# Designing a minibinder for a Nitrosarchaeum HTH protein

The target is the HVO-0163 N-terminal HTH domain-containing protein from Nitrosarchaeum.

Target sequence: MHKALQKKKNIMKLVEDNPGLGFIDIQKDTGYANGVLSHHLKTLSNEGHIRIKQGNRKIWIFSSEFDSTNDDAIIFLRKETCRKILVFLLQTNLATFSEIQKAIERNPSTTSLTMKKLLDHKLIRRTFGFPHKYALENQDKIRQIIQTTKISEINALKDRFADTFSYY

Starting binder sequence: SEEETTFEQEDGSKITIRIFYDEETGLYTAVVSISKDGKTRSYTFKNLTAEQIKYMKKHPQDAVPQAKLEIEEEEAQ

The predicted pose of the binder on its target:
């Protein structure tokens, strides 16, 4: 009883600090055996403390207090190529495919595949006309997530932006 | 009056640009086709300037809409 309560508290802290972790990510961090972690995640979900988002062959775990409209933004900001595109568009407001591809330093097919995913999940939008340009669907949302997150891959971006956003 | 240029991408797909001049408006129409594995999708840009055509030939990938991730769709016969 006492040990189970402590394990649930440890899982909740990890999930609150790191929205959108998968099962393996939590297992790696906690060191809990598969059955133990699975049991506690199920219990936390049944008790309404966490929300489990189902994807194709993957799950993402969020605190019930996490704003679900930010799910995809977190999920894609954790992925390096997606993150590079989103951050570039945050800085440039608008960019063509050629400008994005050059800036993120990926080959065109990787860039194209990633752009298609970001468009499909409505994290970016395409302008009307020629040349096609791309912008963040919700710039304020991406800026706010980067500013407030404790996720280490995203948190490093705060250091790069600190001087830019500290103007007064 | 018709001009056609083809560009091969690294994944084996091809971008084909067909350019038509409209003497009445003095502007161009470009039909941009992307083909891979026997499937072709086309997009039309109307009222382009000569400068925009020059840009499109230099940066053909900027004419591709980078469409959202799609489940395979039934082709019309």
């Amino acid at each position: 009883m006492h040990k189970a309560l402590q394990k649930k508290k440890n899982i909740m802290k990890l999930v609150e600090d790191n929205p959108g972790l998968g099962f393996i990510d939590i297992q790696k961090d906690t060191g809990y055996a598969n059955g133990v972690l699975s049991h506690h995640l199920k219990t936390l979900s049944n008790e309404g403390h966490i929300r489990i988002k189902q994807g194709n062959r993957k799950i993402w775990i969020f605190s019930s207090e996490f704003d679900s409209t930010n799910d995809d933004a977190i999920i894609f900001l954790r992925k390096e190529t997606c993150r590079k595109i989103l951050v570039f568009l945050l800085q440039t407001n608008l960019a063509t495919f050629s400008e994005i591809q050059k800036a993120i330093e990926r080959n065109p097919s990787t860039t194209s595949l990633t752009m298609k995913k970001l468009l499909d999940h409505k994290l970016i939008r395409r302008t009307f006309g020629f040349p096609h340009k791309y912008a963040l669907e919700n710039q304020d949302k991406i800026r706010q997530i980067i500013q407030t997150t404790k996720i280490s891959e995203i948190n490093a971006l705060k250091d790069r932006f600190a001087d830019t956003f500290s103007y007064y | 009056s018709e001009e056609e240029t083809t560009f091969e991408q690294e994944d084996g797909s091809k971008i084909t640009i067909r350019i038509f001049y409209d003497e009445e408006t003095g502007l161009y129409t470009a039909v941009v086709s992307i083909s891979k594995d026997g499937k072709t999708r086309s997009y039309t840009f109307k009222n382009l300037t000569a400068e925009q055509i020059k840009y499109m030939k230099k940066h053909p990938q900027d004419a591709v809409p980078q469409a959202k991730l799609e489940i395979e769709e039934e082709e019309a016969q």

Every structure here is predicted, and every binding outcome is inferred from those structures rather than measured.

## The binder's loop, fourth strand and helices

Round 1. What happens when E10D shortens an acidic side chain in a binder loop?

Prediction: The replacement is favored by the calculation. E10 hydrogen-bonds to target N107 and S109 and rests against P108. D10 gives up N107 but keeps the P108 contact and the bonds to the side chain and backbone of S109. A shorter, less flexible side chain may hold that serine at a smaller cost in freedom of motion. D10 enters the working design.

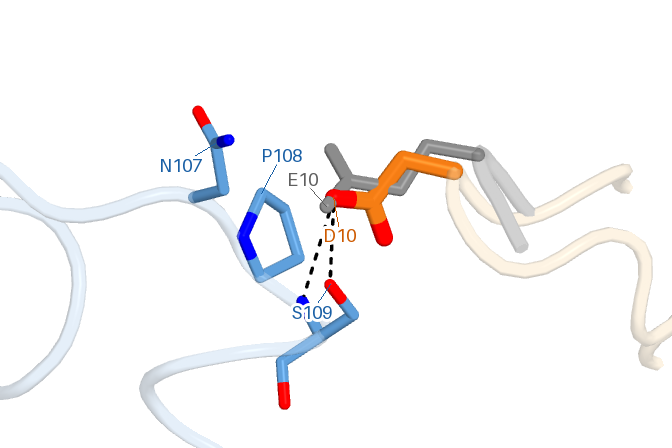
E10D is shown with the old side chain in gray, the new one in orange, and target N107, P108 and S109 in blue. Dashes in these pictures mark polar contacts in a single prediction; the discussion ignores those that don't recur across predictions.

Round 2. What about the opposite change, D62E, in the binder's second helix?

Prediction: Computed affinity decreases sharply, so D62 stays. The aspartate hydrogen-bonds to target T96 and S98 and to the backbone of F97 and S98, while its own backbone pairs with that of H132. With glutamate, the binder cannot be placed reliably. The charge is unchanged, which suggests that this site demands a particular reach.

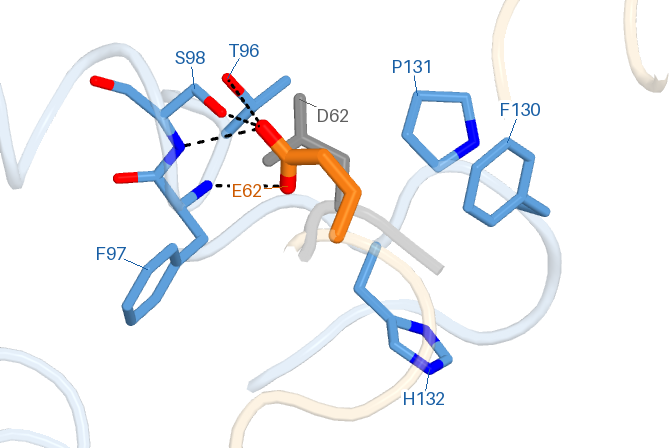
D62E is shown among target T96, F97, S98 and F130 to H132.

Round 3. How does L48Y, in the binder's fourth strand, compare?

Prediction: It is predicted to be neutral, and L48 remains. Both side chains lie against target F130. The pose shifts, giving binder Q66 hydrogen bonds to the backbone of target G129 and H132, while contacts such as binder F45 with H132 disappear. These gains and losses may cancel.

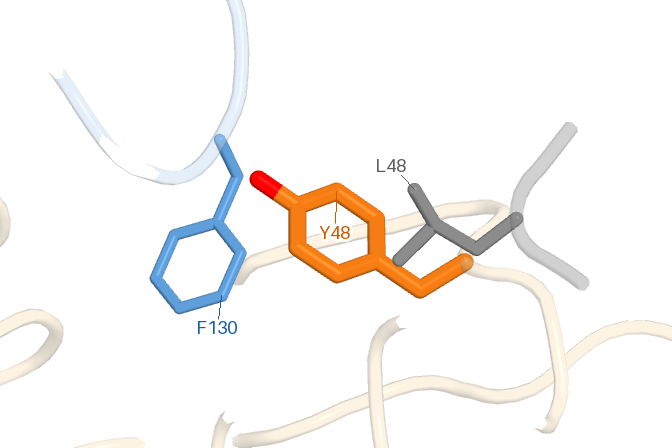
L48Y is shown beside target F130.

Round 4. What if D62I puts a branched hydrocarbon in the binder's second helix?

Prediction: The variant is far inferior by the score and is set aside. No dependable binding arrangement emerges. Isoleucine's side chain cannot accept the hydrogen bonds that aspartate receives from target T96, F97 and S98, so a polar anchor is probably lost.

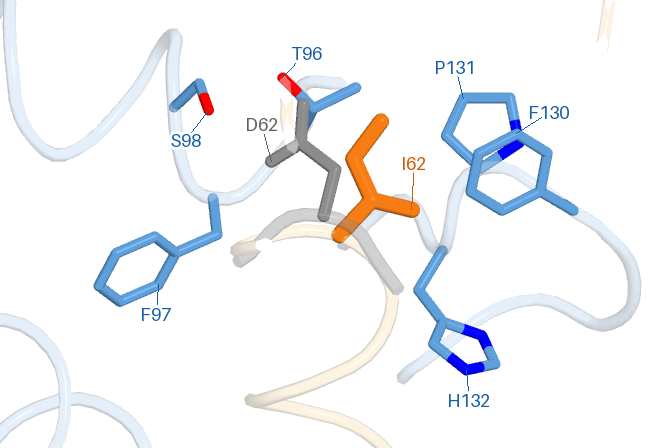
The D62I variant is laid onto the earlier design's pose, with target T96 to S98 and F130 to H132.

Round 5. One position along the binder, what does A63Y do?

Prediction: The calculation strongly disfavors it, and A63 is kept. Alanine's methyl group sits against target F130, whereas the tyrosine variant has no trustworthy placement. There may be too little room for a ring here.

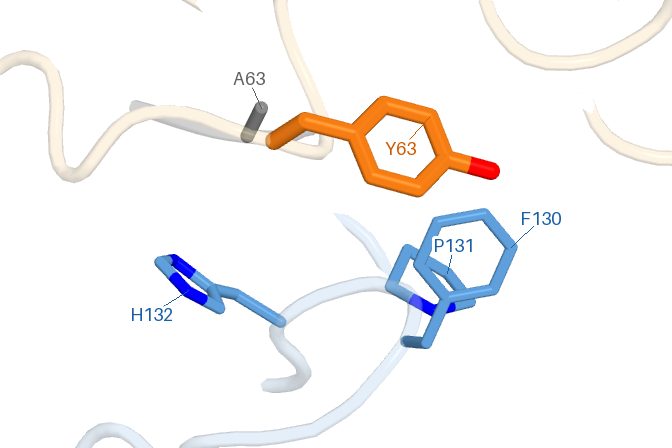
A63Y is shown with target F130, P131 and H132.

Round 6. How does the binder's first helix respond to a change of ring, Y55H?

Prediction: Modelled affinity increases, and H55 joins the working design. Histidine touches target F130 and P131, just as tyrosine does. Elsewhere, binder H59 takes over from D62 in packing against target S98. The smaller ring may fit the target loop more comfortably, but the contacts do not clearly explain the gain.

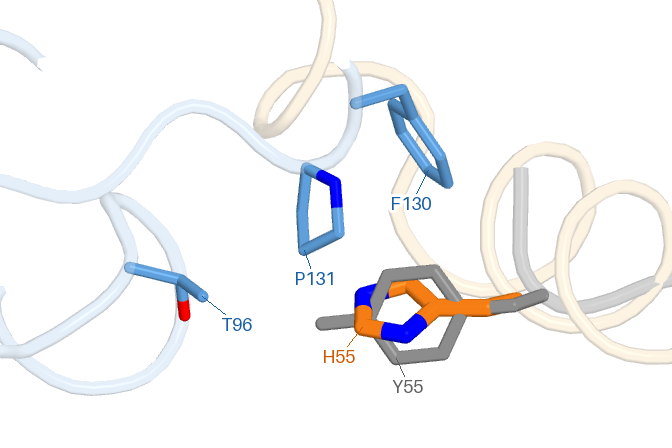
Y55H is shown with target T96, F130 and P131.

## Around target F97 and F130

Round 7. What follows when Q66L exchanges an amide for a hydrocarbon in the binder's second helix?

Prediction: The replacement is predicted to be strongly deleterious, so Q66 stays. Glutamine contacts target F97, S112 and Y134 and hydrogen-bonds to S112. Leucine loses that bond but extends the packing to M115 and K116. As the pose shifts, binder E75 gains a salt bridge to target K117, while the backbones of binder V64 and P65 lose their bonds to target Y134 and R126. The added contacts apparently cannot repay the lost hydrogen bonds.

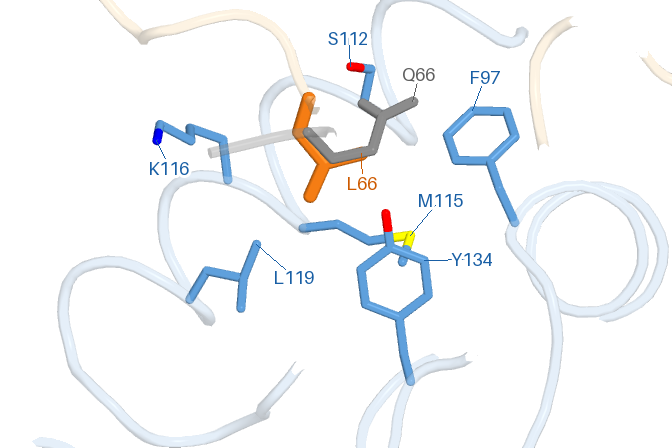
Q66L is shown with target F97, S112, M115, K116, L119 and Y134.

Round 8. Back on the binder's fourth strand, what is the effect of F45L?

Prediction: Predicted affinity decreases, and F45 is retained. Phenylalanine spans target G129, F130 and H132, but leucine reaches only F130. Backbone hydrogen bonds from binder D62, V64 and P65 to the target also vanish, although binder D11 now meets target S109. The broad ring may help seat the loop and the binder's second helix together.

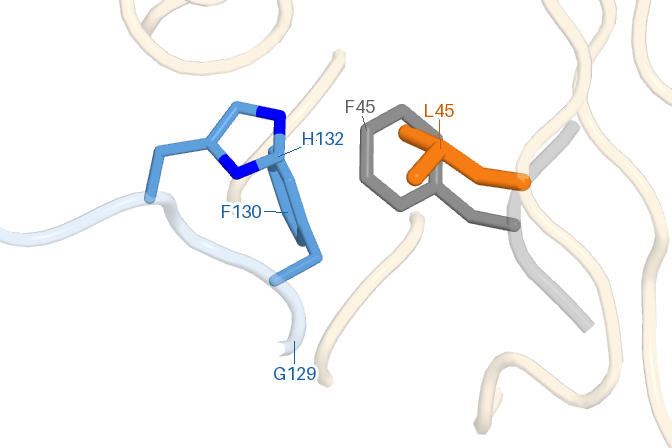
F45L is shown with target G129, F130 and H132.

Round 9. With H55 now in the binder, how does A63Y fare?

Prediction: It is again far inferior by the score, and alanine stays. This time a shifted pose shows tyrosine touching target P131 as well as alanine's partner, F130. Binder L48 gains contact with F130, among other additions, but H55 loses it, Q52 loses its bond to the F130 backbone, and F45 leaves target G129. The bulky ring seems to displace its neighbors from the loop.

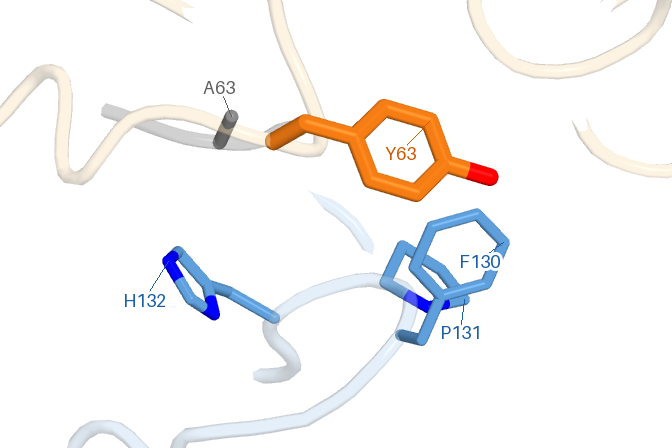
A63Y is shown near target F130, P131 and H132.

## Along the binder's second helix

Round 10. What happens when P65F replaces a proline in this helix with phenylalanine?

Prediction: The variant is superior by the score and becomes the working design. P65 touches target R126 and hydrogen-bonds to it through the backbone. In a shifted pose, F65 lies on a largely hydrophobic patch of target F97, S112, M115, L119 and Y134. Binder D10, D11 and Q61 gain contacts along target N107 to S109, while binder F45 leaves G129 and H132. The gain could come from covering the patch, or from removing proline, which constrains the backbone and lacks the amide hydrogen used in helical bonding.

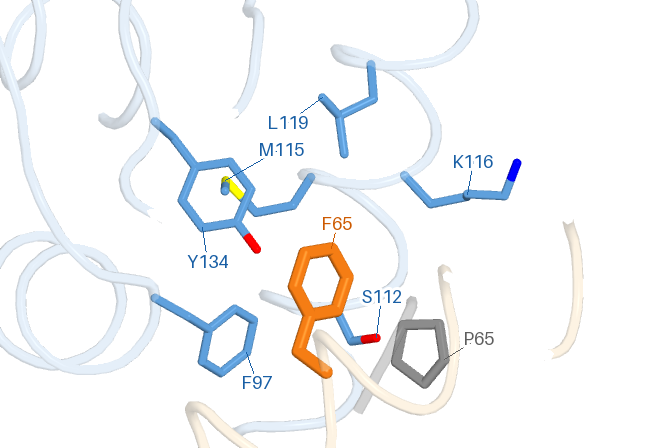
P65F is shown with the old binder laid onto the new pose, beside target F97, S112, M115, K116, L119 and Y134.

Round 11. What, then, if F65A trims that binder side chain to a methyl group?

Prediction: Computed affinity is essentially unchanged, and F65 remains. Of the target patch, alanine reaches only F97, while binder D62 gains contact with target F130. The ring thus appears dispensable, suggesting that the previous gain owes more to losing proline, or to the accompanying shift in pose.

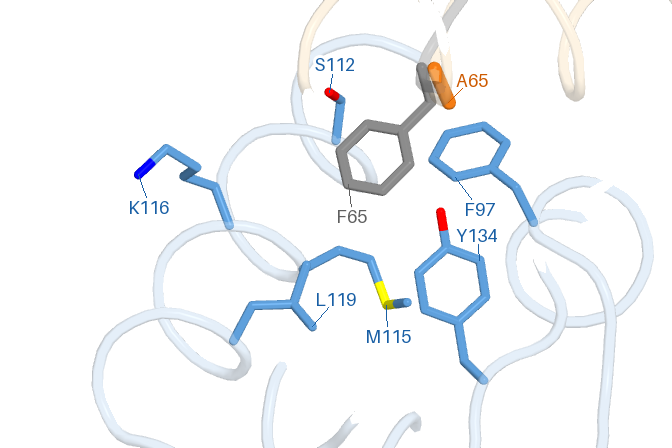
F65A is shown with target F97, S112, M115, K116, L119 and Y134.

Round 12. How does D62H, a polar ring in place of the binder's acid, perform in this pose?

Prediction: It is heavily disfavored by the calculation, so D62 stays. Aspartate hydrogen-bonds to the backbone of target F97 and S98 and to the S98 side chain. Histidine bonds to the backbone of F97 and H132 and touches F97 and the F130 loop, but abandons S98. Binder D10 also loses a bond to target S109, and binder H55 leaves F130. As with glutamate and isoleucine, the likely problem is that the exposed backbone amides at the start of a target helix suit a short carboxylate.

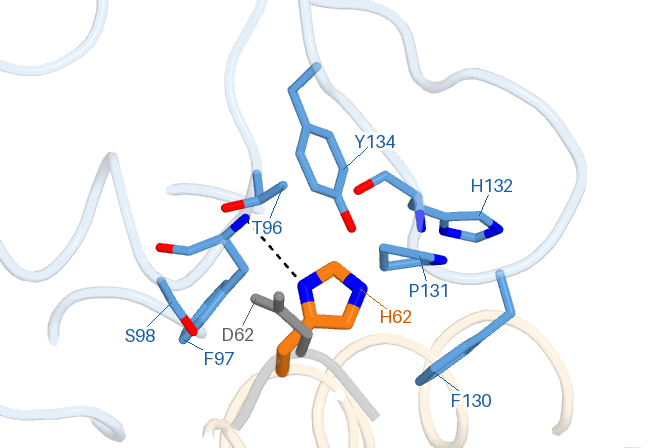
D62H is shown with target T96 to S98, F130 to H132, and Y134.

Round 13. What does Q66M, a flexible nonpolar replacement, do to the binder?

Prediction: The calculation has no real preference, and Q66 is kept. In the present pose, glutamine hydrogen-bonds to target H132 and to the backbone of G129 and H132. Methionine instead nestles against F130, P131 and H132, while binder H55 loses contact with F130. Packing may compensate for hydrogen bonding here. Leucine was tried when this position faced target S112, so the two rounds probe different surroundings.

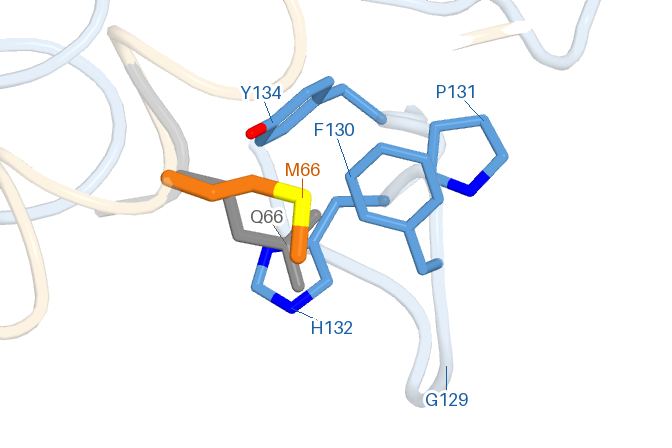
Q66M is shown with target G129 to H132 and Y134.

Round 14. What results when E70V removes a charge farther along the binder helix?

Prediction: The replacement is predicted to be neutral, and E70 remains. Glutamate forms a salt bridge with target R126, which valine only grazes. The bridge may add little because pairing charges costs them some contact with water.

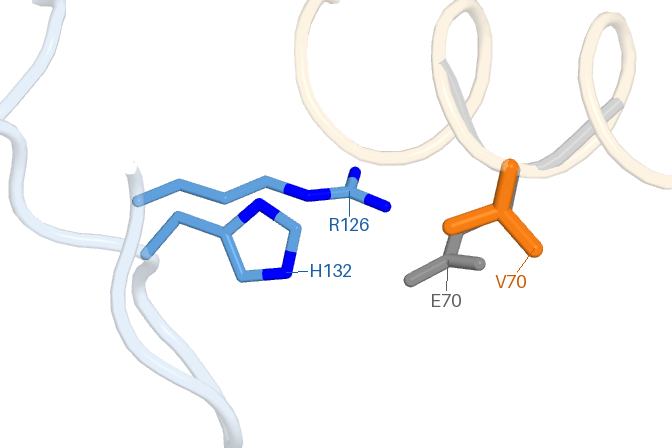
E70V is shown with target R126 and H132.

Round 15. How does a branched side chain compare with the binder's ring in F65I?

Prediction: The two are about level by the score, so F65 stays. Isoleucine retains target F97, S112 and M115 but misses L119 and Y134, and binder D11 gains a hydrogen bond to target S109. As with alanine, full coverage of the patch seems unnecessary.

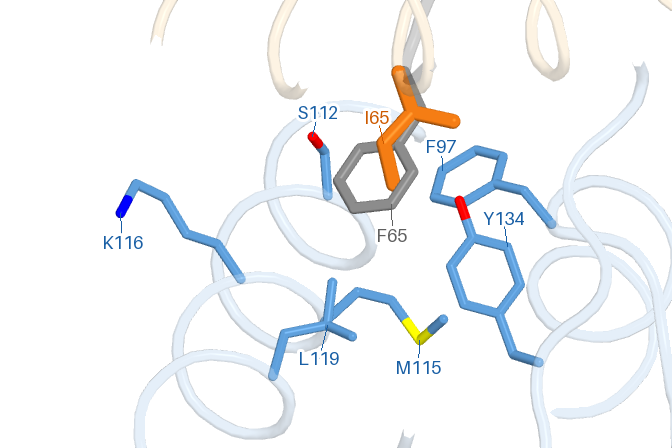
F65I is shown with target F97, S112, M115, K116, L119 and Y134.

## The whole interface

The best design overall carries E10D, Y55H and P65F. It is far superior to the starting binder by the score, and its interface is predicted with confidence.

Final binder sequence: SEEETTFEQDDGSKITIRIFYDEETGLYTAVVSISKDGKTRSYTFKNLTAEQIKHMKKHPQDAVFQAKLEIEEEEAQ

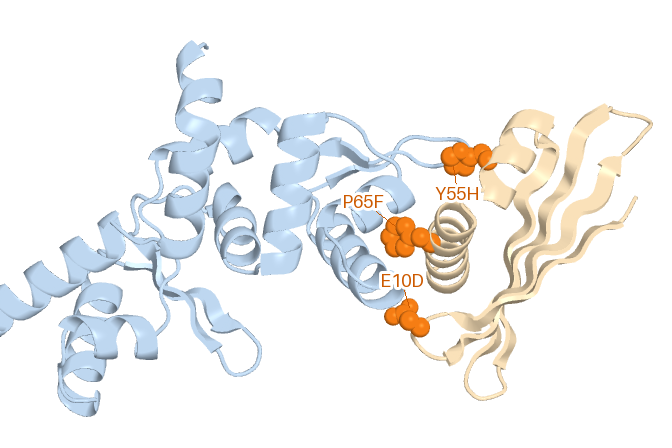
The final complex is shown with the target in pale blue, the binder in pale orange, and side chains that differ from the start as orange spheres.

What does this target want from a binder? The predictions favor short acidic side chains at two polar sites: binder D62 against target F97 and S98, and binder D10 against target S109. Position 62 is especially demanding, with glutamate, isoleucine and histidine all strongly disfavored.

Around target F130, binder F45, Q52, H55, M56 and A63 form a cluster. Here the predictions favor phenylalanine over leucine at 45 and histidine over tyrosine at 55, and they argue strongly against enlarging alanine to tyrosine at 63.

At binder position 65, they favor avoiding proline, with phenylalanine, isoleucine and alanine about equal. Position 66 accepts glutamine or methionine in the final pose, although leucine is strongly disfavored in the earlier one. Binder E70, E72 and E73 pair with target R126 or K116, but the only one of these bridges tested, from E70, appears optional. Above all, the predictions warn against adding packing at the expense of the D62 hydrogen bonds or the fit around target F130.